Q: What are the sequences, and how does the starting design sit?

A: The target, a coiled-coil protein from Legionella, is: MPEGLFKCAYDDNPESYIQEIRSDLLVLNENTNANSVQFLASRIARKINVLVCLCQLHEKKIPQSYTASLTIQTLATRQQWLQQLEHKIHSLEEQKQSLARRLTECLKRSPRDDQAILILQKDLGELEKQITLAKETEKKMTS

The starting design, a 65-residue minibinder, is: PKSLKKQILELMLEFIKINFRHMEKFFSNFNGSDPISEELRDQFEELKEVFEKVMEELEEELEDF

The two are predicted to dock like this:
Amino acid sequence: MPEGLFKCAYDDNPESYIQEIRSDLLVLNENTNANSVQFLASRIARKINVLVCLCQLHEKKIPQSYTASLTIQTLATRQQWLQQLEHKIHSLEEQKQSLARRLTECLKRSPRDDQAILILQKDLGELEKQITLAKETEKKMTS
Amino acid sequence: PKSLKKQILELMLEFIKINFRHMEKFFSNFNGSDPISEELRDQFEELKEVFEKVMEELEEELEDF
Repeated sequence: MPEGLFKCAYDDNPESYIQEIRSDLLVLNENTNANSVQFLASRIARKINVLVCLCQLHEKKIPQSYTASLTIQTLATRQQWLQQLEHKIHSLEEQKQSLARRLTECLKRSPRDDQAILILQKDLGELEKQITLAKETEKKMTS
Repeated sequence: PKSLKKQILELMLEFIKINFRHMEKFFSNFNGSDPISEELRDQFEELKEVFEKVMEELEEELEDF
């Protein structure tokens, strides 16, 4: 690693970093796109860390919990929750496929168990509602 | 003249607050009793406690200026 990379080659001027961070925060505050929010939050966190190092506040007890919390906040962006939501949608779709196979098997039996069929049809309807809600939420996060 | 440390702590606090509001808006869509909403609310409550503690620490440090 080049020695200067950690110290920032930007110009060693704390005021320039402060103004840049203020501008980035305005953009972050107005942004709703999950990918942009994650990118901006990560960039701001890096600039704050450089600013702290530049001003030697590391020795003056900027709490380490704040550094860890900045990392957690960056990871707990809409991008991370979008991935979790996508995993849930896939799980629900797998559950739907399983219930659909069970329904098909119930429909083949003689005599038919009408109560089991009605329960499976109701459960499939509820899964469809959950999948639709999750997909609409995913669409809101990406617009 | 405003101290540099104070300005940095103010930026950190503003950054945390903005991200917390984004998280609140996302989770506000999940108020139902369905399994997806319940799991996401549980995750949010865990993260909310961390964010609130960091905001309190920053606000306490800023009181000294």

All structures and effects on binding here are a model's predictions, untested by experiment. The binder has two helices joined by a loop. On the first, L4, I8, L11 and M12 meet nonpolar target residues, F15 sits among target L25, L28, A41, I44, A45, I48 and L70, and M23, F26 and F27 gather around target W81. The second helix runs back past target K88, Q84 and Y66.

Q: What do the binder substitutions F15L and E61I do together?

A: They are predicted to impair binding. The smaller leucine loses target L28 and L70 and gains T67, while I61 settles against target I62. The pose shifts, and binder N19 loses its hydrogen bond to target Q73. Neither substitution can be blamed alone.

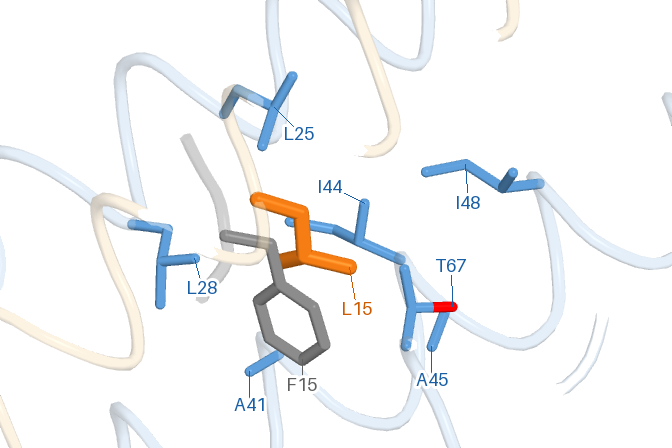
F15L beside target L25, L28 and I44, with the old side chain gray, the new one orange and target residues blue. In every panel, a dashed line is a polar contact in that particular model; a bond that most other predictions lack is treated as absent in the text.

Q: What about L47I?

A: Predicted binding is essentially unchanged. The branched isoleucine only grazes target W81, where leucine packs against it. Binder L40 and Q43 take up contact with that ring, which may compensate.

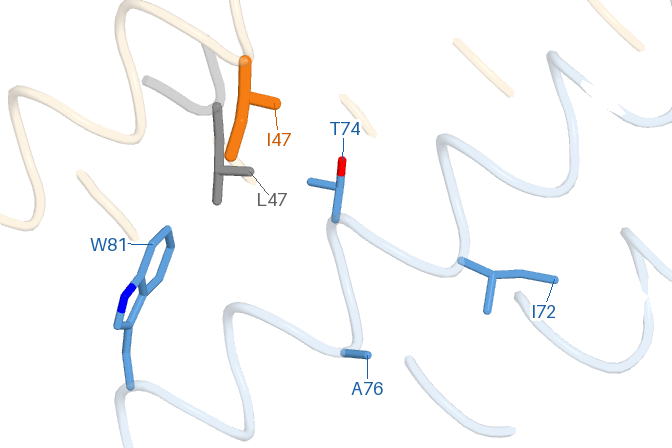
L47I with target T74 and W81.

Q: And F15W with L58R?

A: This mutant is expected to be a weaker binder. Tryptophan donates a hydrogen bond to the backbone of target A41 but loses L28 and L70 as the pose shifts. R58 gives up leucine's packing on target Y66. Either the bulkier ring or the lost packing could be responsible.

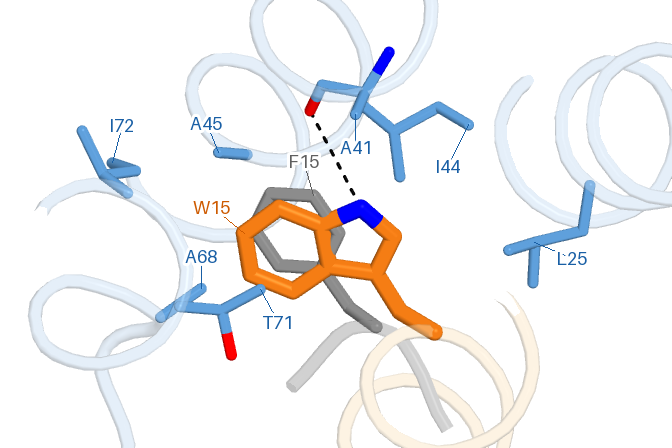
F15W among target L25, A41 and I44.

Q: How does I8K with M23I fare?

A: It comes out about level, but in a different pose. Binder residue 8 leaves target L51 and C55 for A34 and a hydrogen bond to Q38. Residue 23 leaves target W81 for I48, L51 and V52. The tie therefore says little about the original contacts.

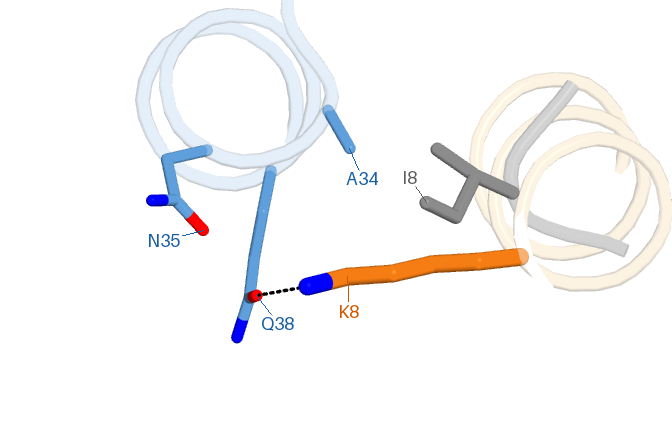
I8K near target A34 and Q38, with the old binder laid onto the new pose.

Q: What if F15L comes with E61D?

A: The predicted effect is negative. L15 loses target L28, while D61 gains a hydrogen bond to target Y66. Binder Q7 and N19 lose their hydrogen bonds. F15L is common to two disfavored mutants, which makes it a suspect without isolating it.

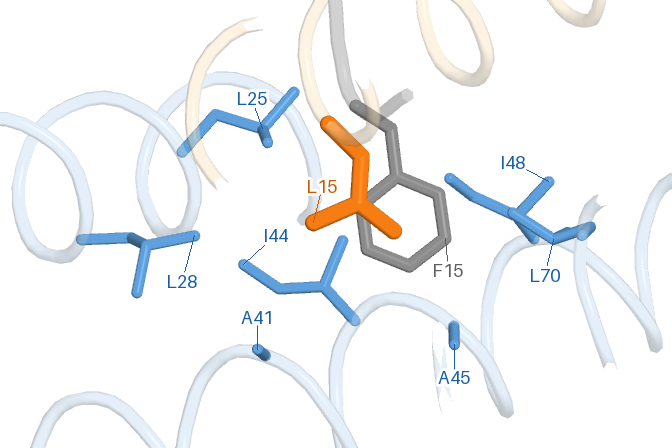
F15L among target L25, L28 and L70.

Q: What does I36A do?

A: The calculation shows no real difference. Alanine still touches target K88 but cannot reach L92, suggesting that this extra nonpolar contact is dispensable.

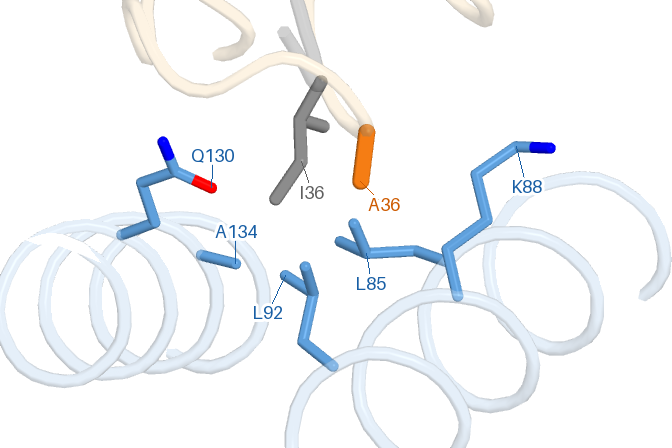
I36A beside target K88 and L92.

Q: And E39G with Q43E?

A: Their predicted effect is neutral. Binder residue 39 has little target contact either way. E43 trades glutamine's hydrogen bond to target Q84 for packing on T77 and W81, so that bond seems replaceable.

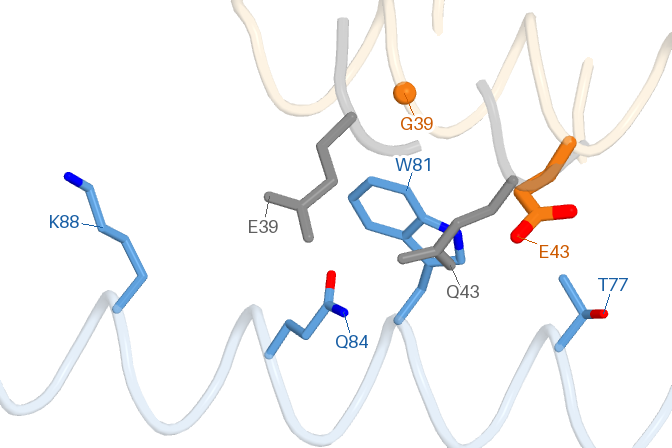
Q43E and E39G near target T77, W81 and Q84.

Q: What about E39W?

A: Binding is expected to stay about the same. Tryptophan packs against target Q84 and L85, where glutamate has no steady partner. The contacts do not explain why this added packing brings no gain.

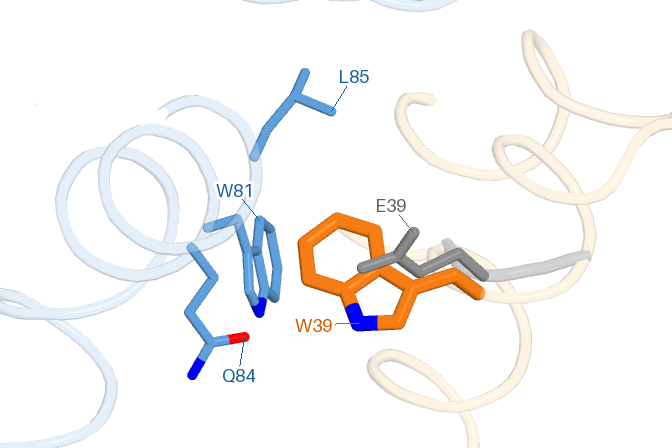
E39W beside target Q84 and L85, with the old binder laid onto the new pose.

Q: How does L40S compare?

A: It is neither favored nor disfavored. Leucine only brushes target Q84, whereas serine's hydroxyl forms hydrogen bonds with target W81 and Q84. The pose shifts and binder N19 loses target Q73, so gains and losses may cancel.

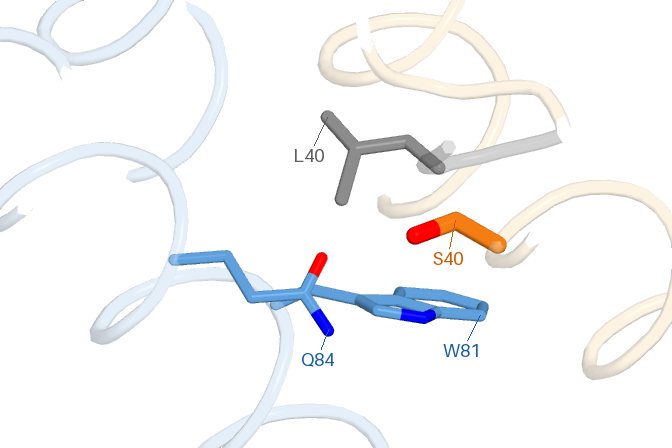
L40S with target W81 and Q84.

Q: What happens with F15Y and I16Y?

A: Predicted binding holds steady. Y15 keeps most of the ring's packing, loses target L28 and A45, and adds a hydrogen bond to the backbone of target A41. Y16 bonds to the backbone of target Y66 and L70, which isoleucine hardly reaches. Tyrosine may suit position 15, or Y16 may mask a cost.

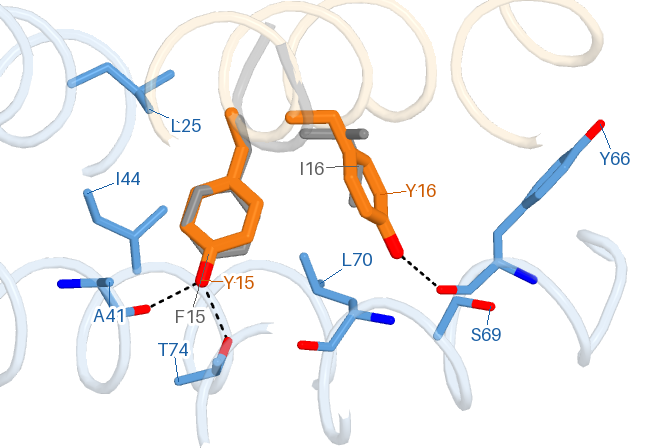
F15Y and I16Y near target A41, Y66 and L70.

Q: And F27R?

A: No appreciable change is predicted. Arginine largely abandons phenylalanine's packing on target W81, but binder F30 and L40 move against that ring, perhaps covering the loss. The starting design remains the running best.

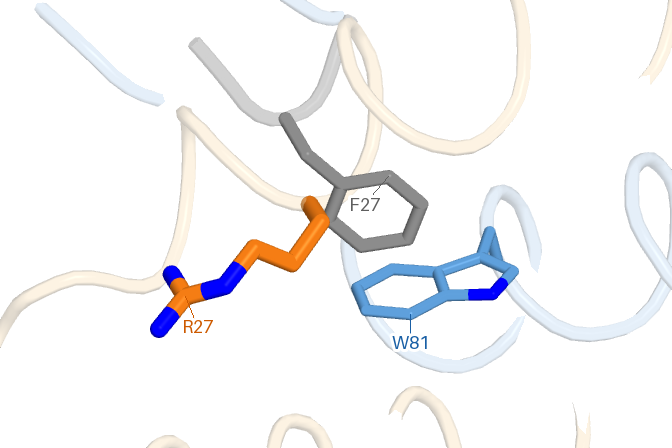
F27R beside target W81.

Q: What does K25M do?

A: It is predicted to improve binding and becomes the running best. Lysine skims target R78, while methionine skims target T137, K140 and M141. Binder N19 gains a hydrogen bond to target R78, and binder I8 gains packing on target V52. Removing a positive charge near that arginine may help, but such faint direct contacts leave the cause uncertain.

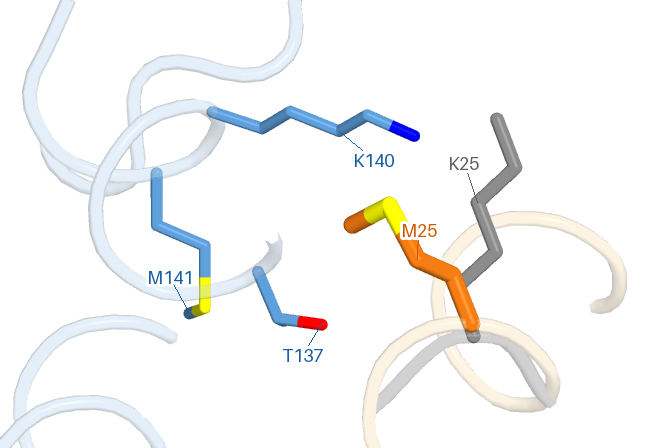
K25M near target T137, K140 and M141, with the old binder laid onto the new pose.

Q: With K25M kept, what about R21E?

A: The calculation rates it about equal to the running best. Arginine's hydrogen bonds to the side chain and backbone of target N29 disappear, so they apparently contribute little.

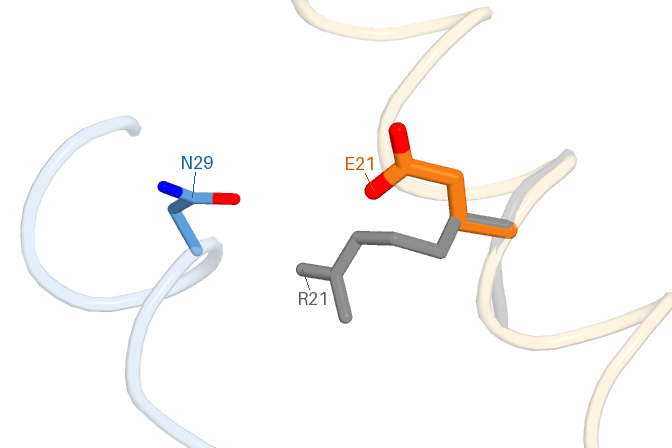
R21E beside target N29.

Q: And K5I with L58A?

A: The pair is disfavored by the calculation. K5 lies along target C55, K60 and I62, with hydrogen bonds to target E59 and K61; isoleucine keeps only glancing contact. A58 still meets target Y66, though with a smaller side chain. Losing lysine's contacts is a plausible cause, but L58A could contribute.

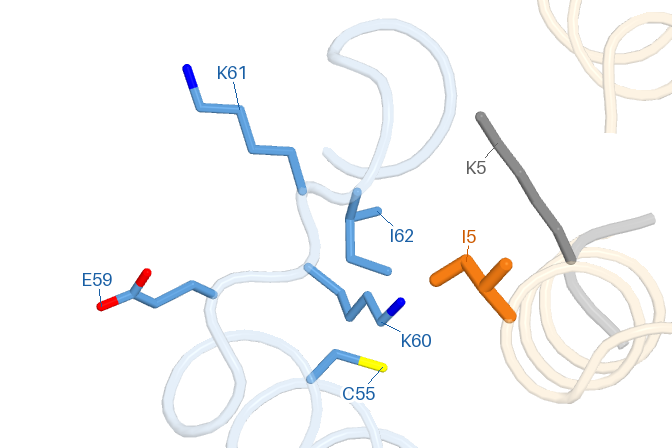
K5I near target E59, K60 and I62.

Q: What does F15L do as the only substitution to the running best?

A: It is expected to give a weaker binder. Leucine keeps target L25, A41 and I44 but loses L28 and L70, with little change elsewhere. This isolates position 15, and suggests that a flat aromatic ring fills the nonpolar pocket better than leucine.

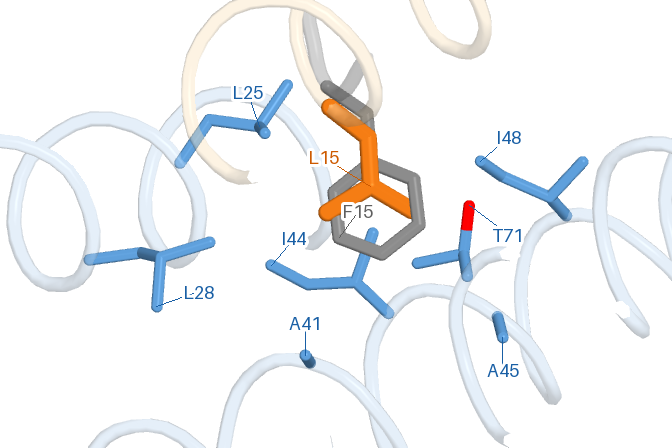
F15L with target L25, L28, A41 and I44.

Q: What about N29I with V54H in the binder?

A: The predicted effect is positive, and this mutant, which keeps K25M, becomes the running best. I29 sheds asparagine's hydrogen bonds but stays against target L133 and T137, a surface that may suit a nonpolar side chain. Binder residue 54 moves from target Y66 and S69 to A68 and T71. The pose shifts, bringing binder K5 and L9 against target P63, and binder I16 against target I72. The credit cannot be divided between the substitutions.

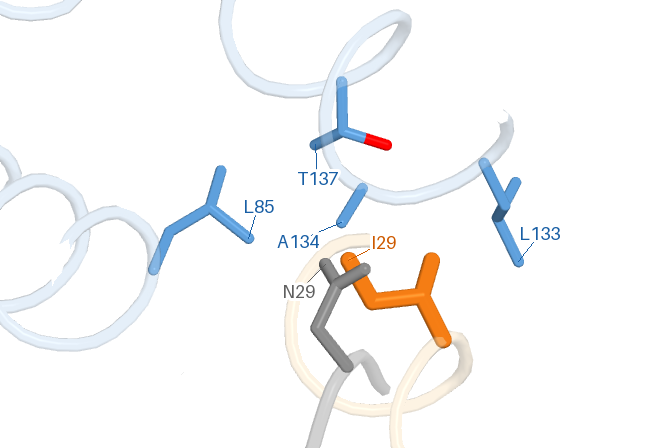
N29I beside target L133 and T137.

Q: How does F15L fare in this background?

A: It is predicted to impair binding severely. Phenylalanine touches target L25, L28, A41, I44 and S69, whereas leucine keeps only L25 and I44. Binder N19 and H22 also lose their hydrogen bonds to target R78, so an underfilled pocket may unsettle neighboring contacts.

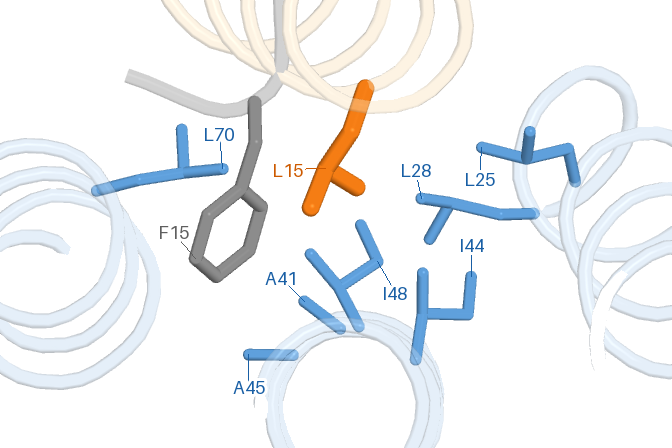
F15L among target L25, L28, A41 and I44.

Q: Which design is best overall?

A: The one carrying K25M, N29I and V54H. It is expected to be a stronger binder than the start, and its interface is modelled with confidence. Its sequence is: PKSLKKQILELMLEFIKINFRHMEMFFSIFNGSDPISEELRDQFEELKEVFEKHMEELEEELEDF

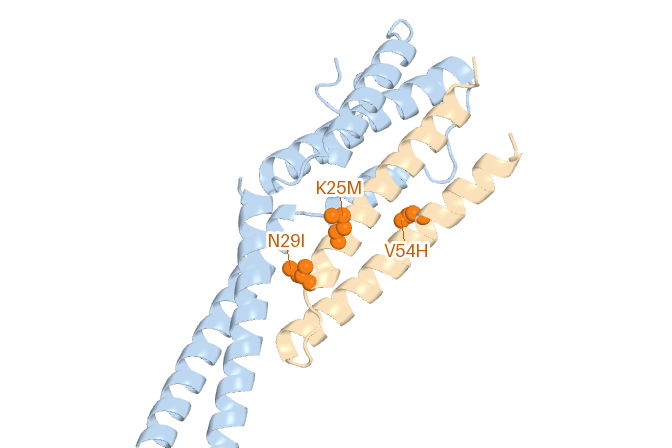
The whole final complex, target pale blue and binder pale orange, with side chains that differ from the start as orange spheres.

Q: What does this target want from a binder?

A: The predictions most clearly favor phenylalanine at binder position 15, in the pocket formed by target L25, L28, A41 and I44. Leucine there is disfavored in every background. Tyrosine is tolerated and tryptophan disfavored, but each appears only with another substitution.

In the best model, nonpolar binder residues L4, I8, L11, M12 and I18 extend that patch, M23 and F26 cover target W81, and binder N19 and H22 form hydrogen bonds with target R78. These roles are read from the structure rather than from isolated substitutions.

The predictions also favor methionine over lysine at binder position 25, and isoleucine at 29 paired with histidine at 54. Replacing binder K5 and L58 together with isoleucine and alanine is best avoided. Binder positions 21, 27, 36, 39, 40, 43 and 47 tolerate the changes tried, and extra packing or hydrogen bonds there bring no predicted gain.